# Refining an antibody Fv against an archaeal alcohol dehydrogenase

The starting design is an antibody Fv, made of heavy-chain (HC) and light-chain (LC) variable domains, with no reliably predicted way of sitting on its target. That target is an alcohol dehydrogenase sequence, possibly a single domain, from a Nitrososphaerota archaeon. All structures and binding effects here are model predictions, so experiments could show something different.

Target: MERRLRNKIFEGKNCLITGATGGLGKQIAIELAQAGCNLFLTGRDNKKLELLKKELKIKNQEIEIFYKSADLRKNEDVNDLIDMVHKKNSTIDILINCAGNFPVNPLSESRM

Starting design: VH: QVQLQESGPGLVAPSQSLSITCTVSGFSLTSYGVNWVRQPPGKGLEWLGMIGSNGGTSYNSALKSRLSISKDNSKSQVFLKMNSLHTDDTARYYCARRLSSSLGYWGQGTTVTVSS VL: DIVLTQSPASLSASVGETVTITCRASGNVEDELAWYQQKQGKSPQLLVYYADALADGVPSRFSGSGSGTQYSLKINSLQPDDFGSYYCQHFLDPPPTFGGGTKLEIK

This is the structural model for those sequences.
């Protein structure tokens, strides 16, 4: 049942999606948005991230959606991503790593 | 569905403290932050501070020494405290929930008058 | 802190006219800018978020635009219900400050 993904388990959870503009990342983002997750999106293409945010807001206007372009091979960009989450006074409850090279240590430090 | 409602003292004497409670429904305080905004009579909106889903706070620089924001997630309540009141603190006080780089949901506001 | 300067501070216009209100930021706010309408005696209502996205239920005659430090709210074909005060606010970094407001009055 497709409506199970909109279930209470995901509603209100804060999810970081790496590789969000790729085929798999985008599909997961759509499903999580419909399920009521707040989304932090990252990928390398800022214009694709902007368009993805607009599409996801059509799917669910009741969630928060933030994005930041980042090259996850660069420590500076990973730190900037973590700083974005902290500046929004938020946490990350769920990590969806579609990029495949996201370092784990900075994420464990940002969950506070 | 999403609702916020402010409850405050109405009239407070100068030099005393102000306490306002924002009771929320339709969302969890562990998922969304809440902001406080005031508006003196006939004047513009002034951001006071916020408390995020993680409990982190930020405050208006000019008022920081007098402000404290806290919350009780289990009671769905956010608290604003302001010390050392002046007559200039007379205003309508609002709480509002953040929505994607905006304040999408506002309470009706509660008027606080600071007068001897 | 980022300071938002709105102009004009007040504006008179007739029904049917098109008006533009501007918001200039003292630093880049990366499109994290919202516009609000406030009618007398009421709570503010969100019109635009993320610089150019219309909130639910907002008529298409409202539009937001801009980037970096310069943002605008345009109201096409003014209706009687559009008169009131308008505020911009940024959400890049705390503190998310407001502009000083623009009062839109009927001519």
């Amino acid at each position: 049942m497709e409506r199970r993904l909109r279930n209470k388990i995901f509603e209100g959870k804060n999810c970081l999606i790496t590789g969000a503009t790729g085929g798999l990342g985008k599909q997961i983002a759509i499903e999580l948005a419909q399920a009521g997750c707040n989304l932090f999106l990252t990928g390398r293409d800022n214009k694709k991230l902007e368009l993805l945010k607009k599409e996801l807001k059509i799917k669910n206007q009741e969630i928060e959606i933030f994005y930041k372009s980042a090259d996850l091979r660069k420590n500076e960009d990973v730190n900037d991503l973590i700083d974005m989450v902290h500046k929004k006074n938020s946490t990350i409850d769920i990590l969806i790593n579609c990029a495949g090279n996201f370092p784990v240590n900075p994420l464990s430090e940002s969950r506070m | 569905q999403v609702q916020l409602q402010e409850s405050g003292p109405g009239l407070v004497a100068p030099s005393q403290s102000l306490s306002i409670t924002c009771t929320v429904s339709g969302f969890s305080l562990t998922s969304y932050g809440v902001n406080w905004v005031r508006q003196p009579p006939g004047k513009g909106l002034e951001w006071l501070g916020m408390i995020g889903s993680n409990g982190g706070t930020s405050y208006n620089s000019a008022l920081k020494s007098r402000l404290s924001i806290s919350k009780d997630n289990s009671k769905s309540q956010v608290f604003l405290k302001m010390n050392s009141l002046h007559t200039d603190d007379t205003a309508r006080y609002y709480c509002a929930r953040r929505l994607s780089s905006s304040l999408g949901y506002w309470g009706q506001g509660t008027t606080v008058t600071v007068s001897s | 802190d980022i300071v938002l300067t709105q102009s004009p501070a007040s504006l008179s216009a007739s029904v049917g006219e098109t008006v533009t209100i501007t918001c200039r930021a003292s630093g880049n706010v990366e499109d994290e800018l919202a516009w609000y309408q406030q009618k007398q005696g009421k709570s503010p209502q969100l019109l635009v978020y993320y610089a150019d996205a219309l909130a639910d239920g907002v008529p298409s005659r409202f539009s937001g635009s801009g980037s970096g430090t310069q943002y605008s709210l345009k109201i096409n074909s003014l209706q009687p219900d559009d008169f009131g005060s308008y505020y911009c606010q940024h959400f890049l970094d705390p503190p998310p400050t407001f502009g000083g407001g623009t009062k839109l009055e009927i001519k």

Numbering is sequential along each chain, and residues without an HC or LC label belong to the target. Each mutant is compared with the baseline, the best design so far.

## The CDR-H2 and CDR-H3 loops

Replacing HC Asn54 with Asp, in CDR-H2, is predicted to diminish binding. An amide becomes a negative carboxylate, but neither version docks convincingly, so no contact explains the result.

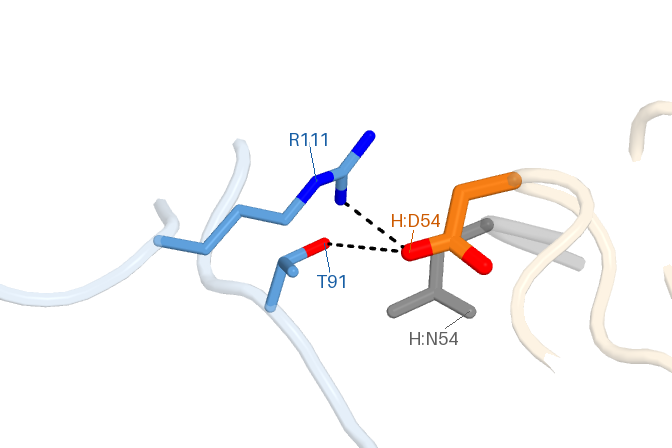
HC Asn54 to Asp near target Thr91 and Arg111, with the old binder laid onto the new pose, the old side chain gray, the new one orange and target residues blue. In every panel, a dashed line is a polar contact in that particular model; the text goes by what most predictions agree on, which may be fewer bonds.

Next door, HC Ser53 to Lys is computed to be unfavorable. The long, positive side chain leaves the Fv's placement unresolved.

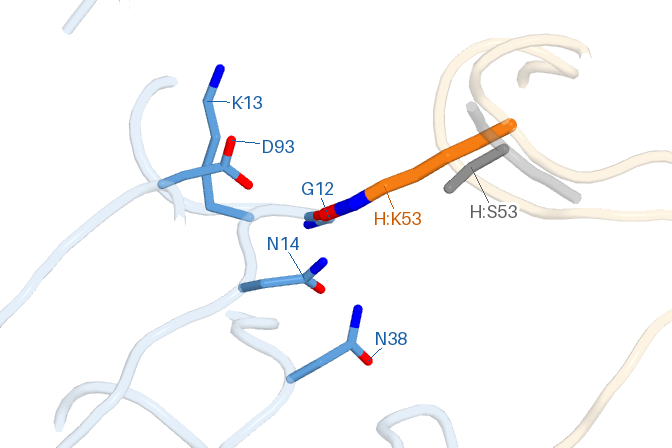
HC Ser53 to Lys near target Lys13, Asn14 and Asp93, with the old binder overlaid on the new pose.

With HC Ser100 to Arg, in CDR-H3, predicted affinity falls. Arginine can pair with acidic residues, but no dependable pose emerges to show such a pairing.

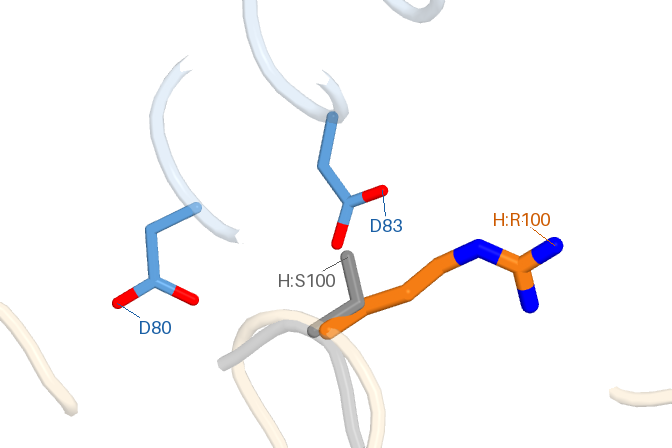
HC Ser100 to Arg near target Asp80 and Asp83, with the old binder overlaid on the new pose.

The HC Asn54 to Thr mutant is expected to be a weaker binder. Its side chain is shorter and branched, and the docking stays uncertain.

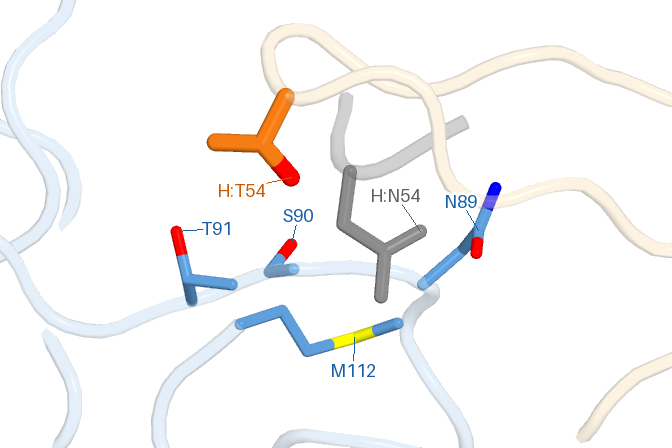
HC Asn54 to Thr near target Asn89, Ser90 and Thr91.

HC Ser100 to His is predicted to be damaging. The polar ring offers new hydrogen-bonding options, yet the complex remains ill defined.

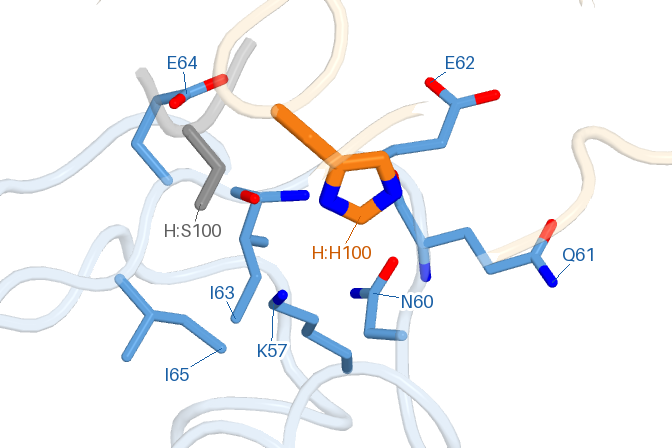
HC Ser100 to His near target Gln61, Glu62, Ile63 and Glu64.

Changing HC Ser100 to Leu also lowers predicted affinity, again without a trustworthy pose. Charged, aromatic and aliphatic replacements have now all fallen short of serine, which suggests that extra bulk is unhelpful here.

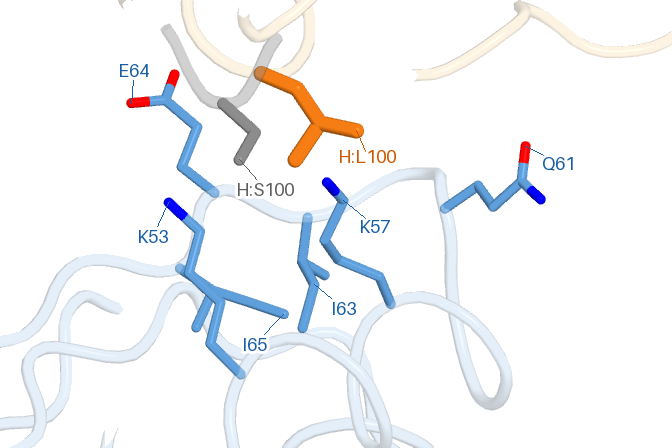
HC Ser100 to Leu near target Lys57, Gln61 and Ile63.

Back in CDR-H2, HC Asn54 to Gln is computed to be unfavorable. Extending the amide by a methylene does not settle the Fv on the target.

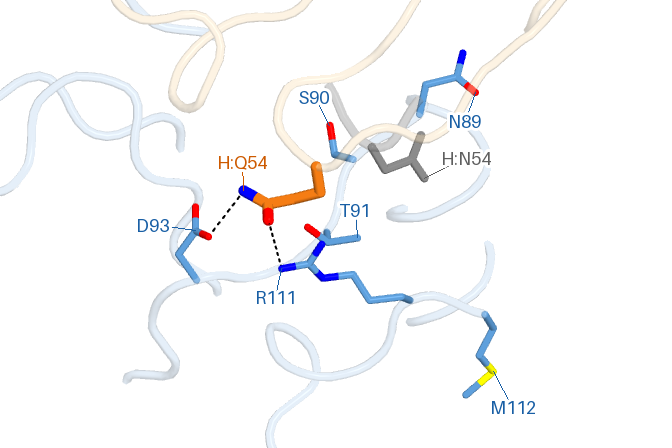
HC Asn54 to Gln near target Asn89, Thr91 and Asp93.

## The CDR-L1 and CDR-H2 loops

LC Glu32 to Lys, a charge reversal in CDR-L1, is predicted to diminish binding. The acid may be useful, although both poses are too doubtful to reveal a partner.

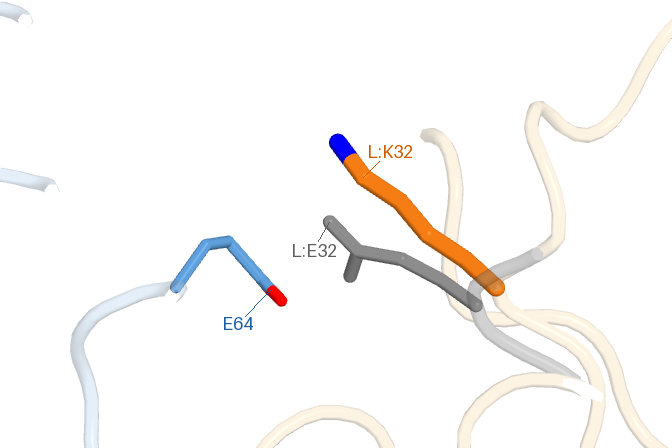
LC Glu32 to Lys near target Glu64, with the old binder overlaid on the new pose.

When HC Asn54 becomes Tyr, predicted affinity falls. A large aromatic ring does no more to define the interface than the smaller replacements do.

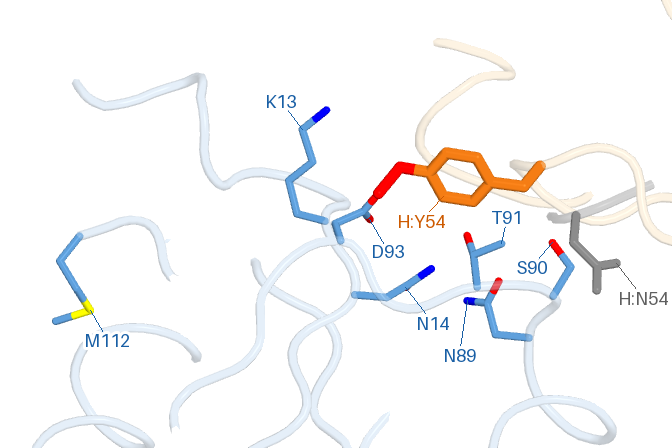
HC Asn54 to Tyr near target Asn14, Asn89 and Thr91.

HC Ser53 to Asn is expected to give a weaker binder. This modest polar change also leaves the docking unclear, and the starting design remains the baseline.

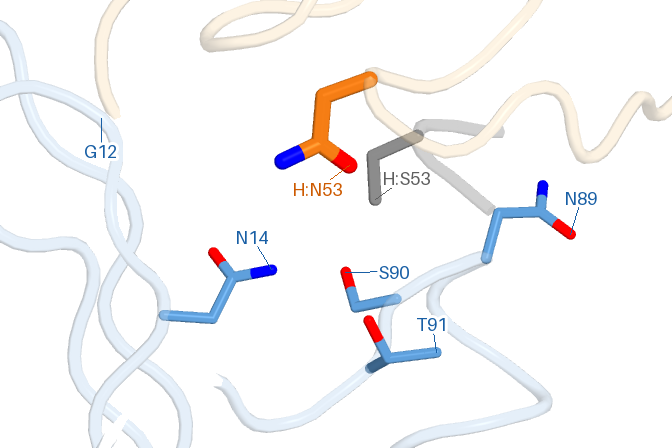
HC Ser53 to Asn near target Gly12, Asn14 and Asn89.

## The HC loops and the target surface

HC Leu99 to Gly, in CDR-H3, is predicted to boost binding. A credible pose appears, with HC Gly99 just brushing the target from Gln61 to Glu64, where a loop runs into a strand. Since glycine makes so little contact, the benefit probably comes from removing an obstructing side chain or freeing the backbone to bend. This mutant becomes the baseline.

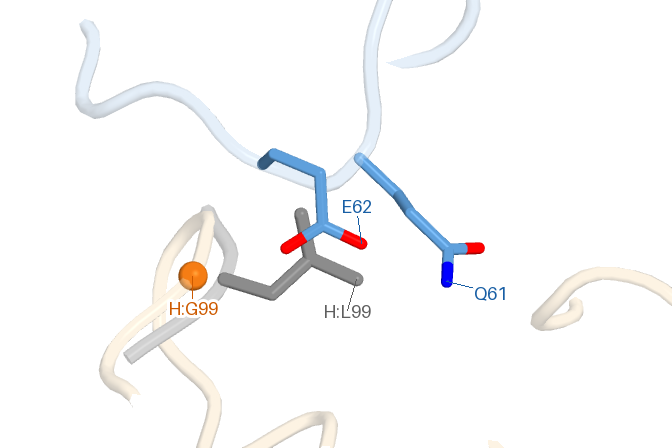
HC Leu99 to Gly near target Gln61 and Glu62, with the old binder overlaid on the new pose.

Further along CDR-H3, HC Ser102 to Asp is computed to be unfavorable. The serine only grazes Gln61, whereas the aspartate, in a different pose, forms a salt bridge with Lys8 and lies close to the similarly charged Glu11. Repulsion or the altered docking may outweigh the new ion pair, so serine stays.

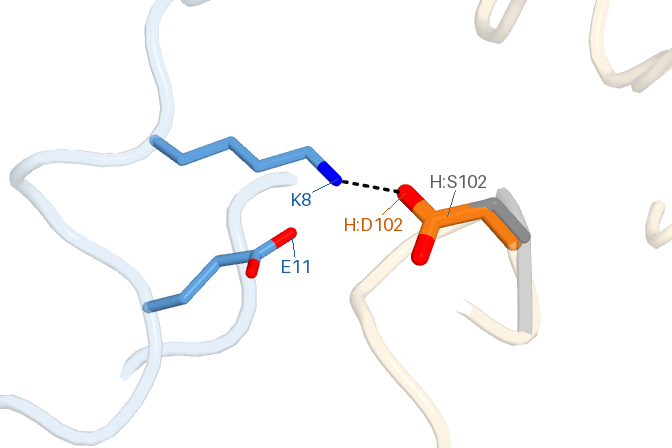
HC Ser102 to Asp near target Lys8 and Glu11, with the old binder overlaid on the new pose.

HC Asn54 to Thr, now made alongside HC Gly99, is predicted to be severely damaging. The asparagine lightly touches Asn89, Ser90 and Thr91, and with threonine the Fv loses its reliable pose. Such faint contacts do not explain so large a drop. The baseline keeps asparagine.

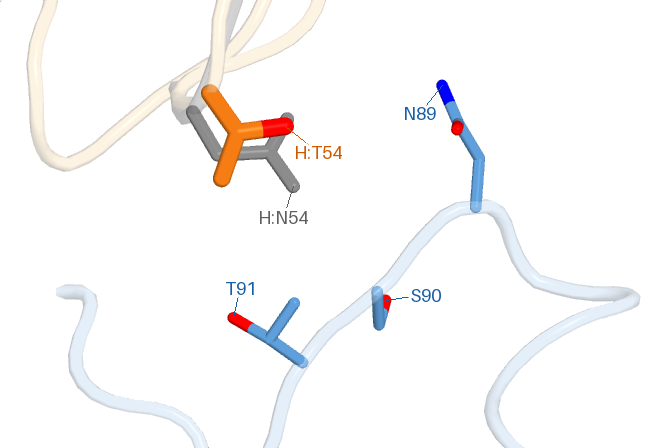
HC Asn54 to Thr, in the HC Gly99 design, near target Asn89, Ser90 and Thr91.

## The LC loops and the target's helices

With LC Leu92 to Tyr, in CDR-L3, predicted affinity rises. Both residues hydrogen-bond through their backbone to Lys88, on a target helix. What changes is LC Glu32, which switches its salt bridge from Lys53 to Lys88. The ring may therefore act indirectly, by adjusting how the neighboring loops sit. LC Tyr92 joins the baseline.

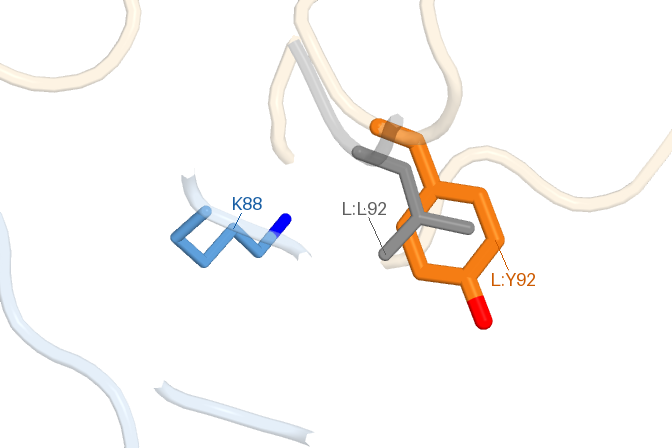
LC Leu92 to Tyr beside target Lys88.

LC Asp52 to Ile, in CDR-L2, is predicted to be tolerated, with binding about unchanged. A salt bridge to Lys57 gives way to hydrophobic packing against Ile58. HC Ser100 and HC Ser101 gain hydrogen bonds to Lys57, and LC Glu32 returns from Lys88 to Lys53. Meanwhile, LC Tyr50 loses its backbone hydrogen bond to Lys57, and LC Asp56 stops resting against Gln61. Gains and losses appear to cancel, and the baseline retains aspartate.

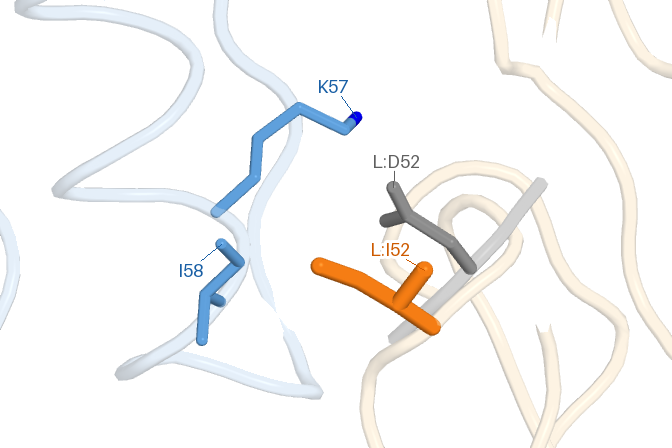
LC Asp52 to Ile beside target Lys57 and Ile58.

## CDR-H3 and the target's loop and strand

HC Ser100 to Gly is predicted to be advantageous. The serine lies against Gln61, shares a main-chain hydrogen bond with it, and uses its hydroxyl to reach the backbone of Ile63. Glycine instead pairs backbone to backbone with Ile63 and makes a main-chain hydrogen bond to Glu64. Elsewhere, HC Ser101 gains a hydrogen bond to Glu64, HC Tyr105 gains one to Glu62, and LC Glu32 settles against Phe66.

Losing the side chain seems to let CDR-H3 fit more closely along the start of the strand. That agrees with the poorer predictions for Arg, His and Leu here, although those mutants still carried HC Leu99. The replacement is kept.

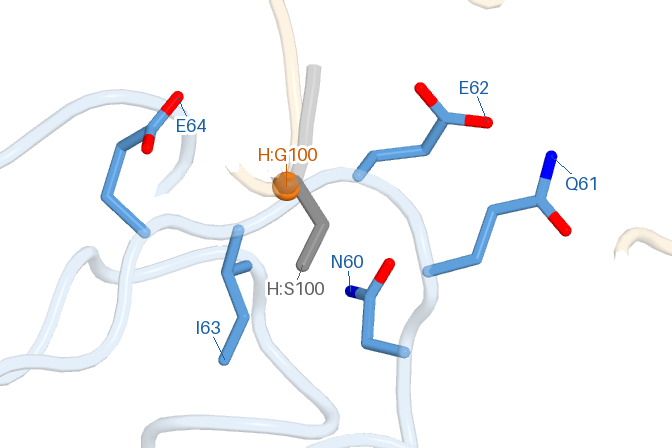
HC Ser100 to Gly beside target Gln61, Glu62, Ile63 and Glu64.

## The resulting interface

The best design overall combines HC Leu99 to Gly, HC Ser100 to Gly and LC Leu92 to Tyr. It is expected to be a much stronger binder than the starting design, though its modelled interface is only moderately certain.

Final design: VH: QVQLQESGPGLVAPSQSLSITCTVSGFSLTSYGVNWVRQPPGKGLEWLGMIGSNGGTSYNSALKSRLSISKDNSKSQVFLKMNSLHTDDTARYYCARRGGSSLGYWGQGTTVTVSS VL: DIVLTQSPASLSASVGETVTITCRASGNVEDELAWYQQKQGKSPQLLVYYADALADGVPSRFSGSGSGTQYSLKINSLQPDDFGSYYCQHFYDPPPTFGGGTKLEIK

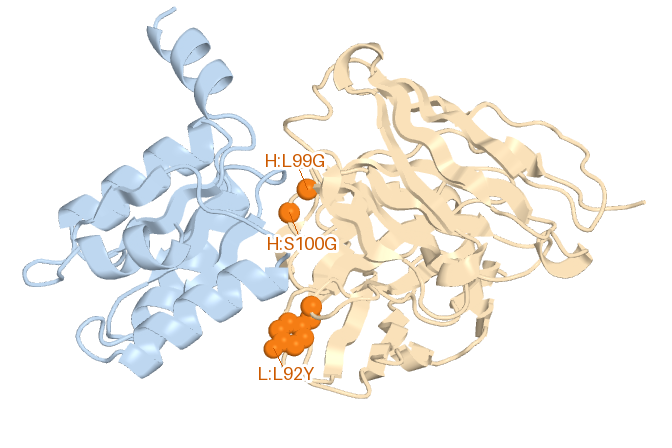
The whole final complex, with the target pale blue, the binder pale orange and the side chains that differ from the start as orange spheres.

## What this target wants from a binder

The predictions favor a small, flexible CDR-H3 against the stretch from Gln61 to Glu64, with glycine at HC 99 and HC 100 allowing a close backbone approach. Positive and polar side chains meet the nearby acids. HC Arg97 and HC Tyr105 engage Glu62, HC Arg98 and HC Ser101 engage Glu64, and HC Ser31 and HC Tyr32 hydrogen-bond to Glu11. These roles rest on modelled contacts alone, as none of those residues is varied.

On the lysine-rich helices, the predictions favor acids and tyrosines. LC Glu32 pairs with Lys88, which also meets the backbone of LC Tyr92. LC Asp52 pairs with Lys57, although isoleucine serves about equally well. LC Tyr49 lies against Lys57 and Gln61, while LC Tyr50 lies against Lys53 and Lys57 and hydrogen-bonds to the backbone of Ile65.

The predictions argue against leucine at HC 99, bulky side chains at HC 100, aspartate at HC 102 and threonine at HC 54. With less certainty, because the poses are unresolved, they also disfavor lysine at LC 32 and the other tested replacements of HC Ser53 and HC Asn54.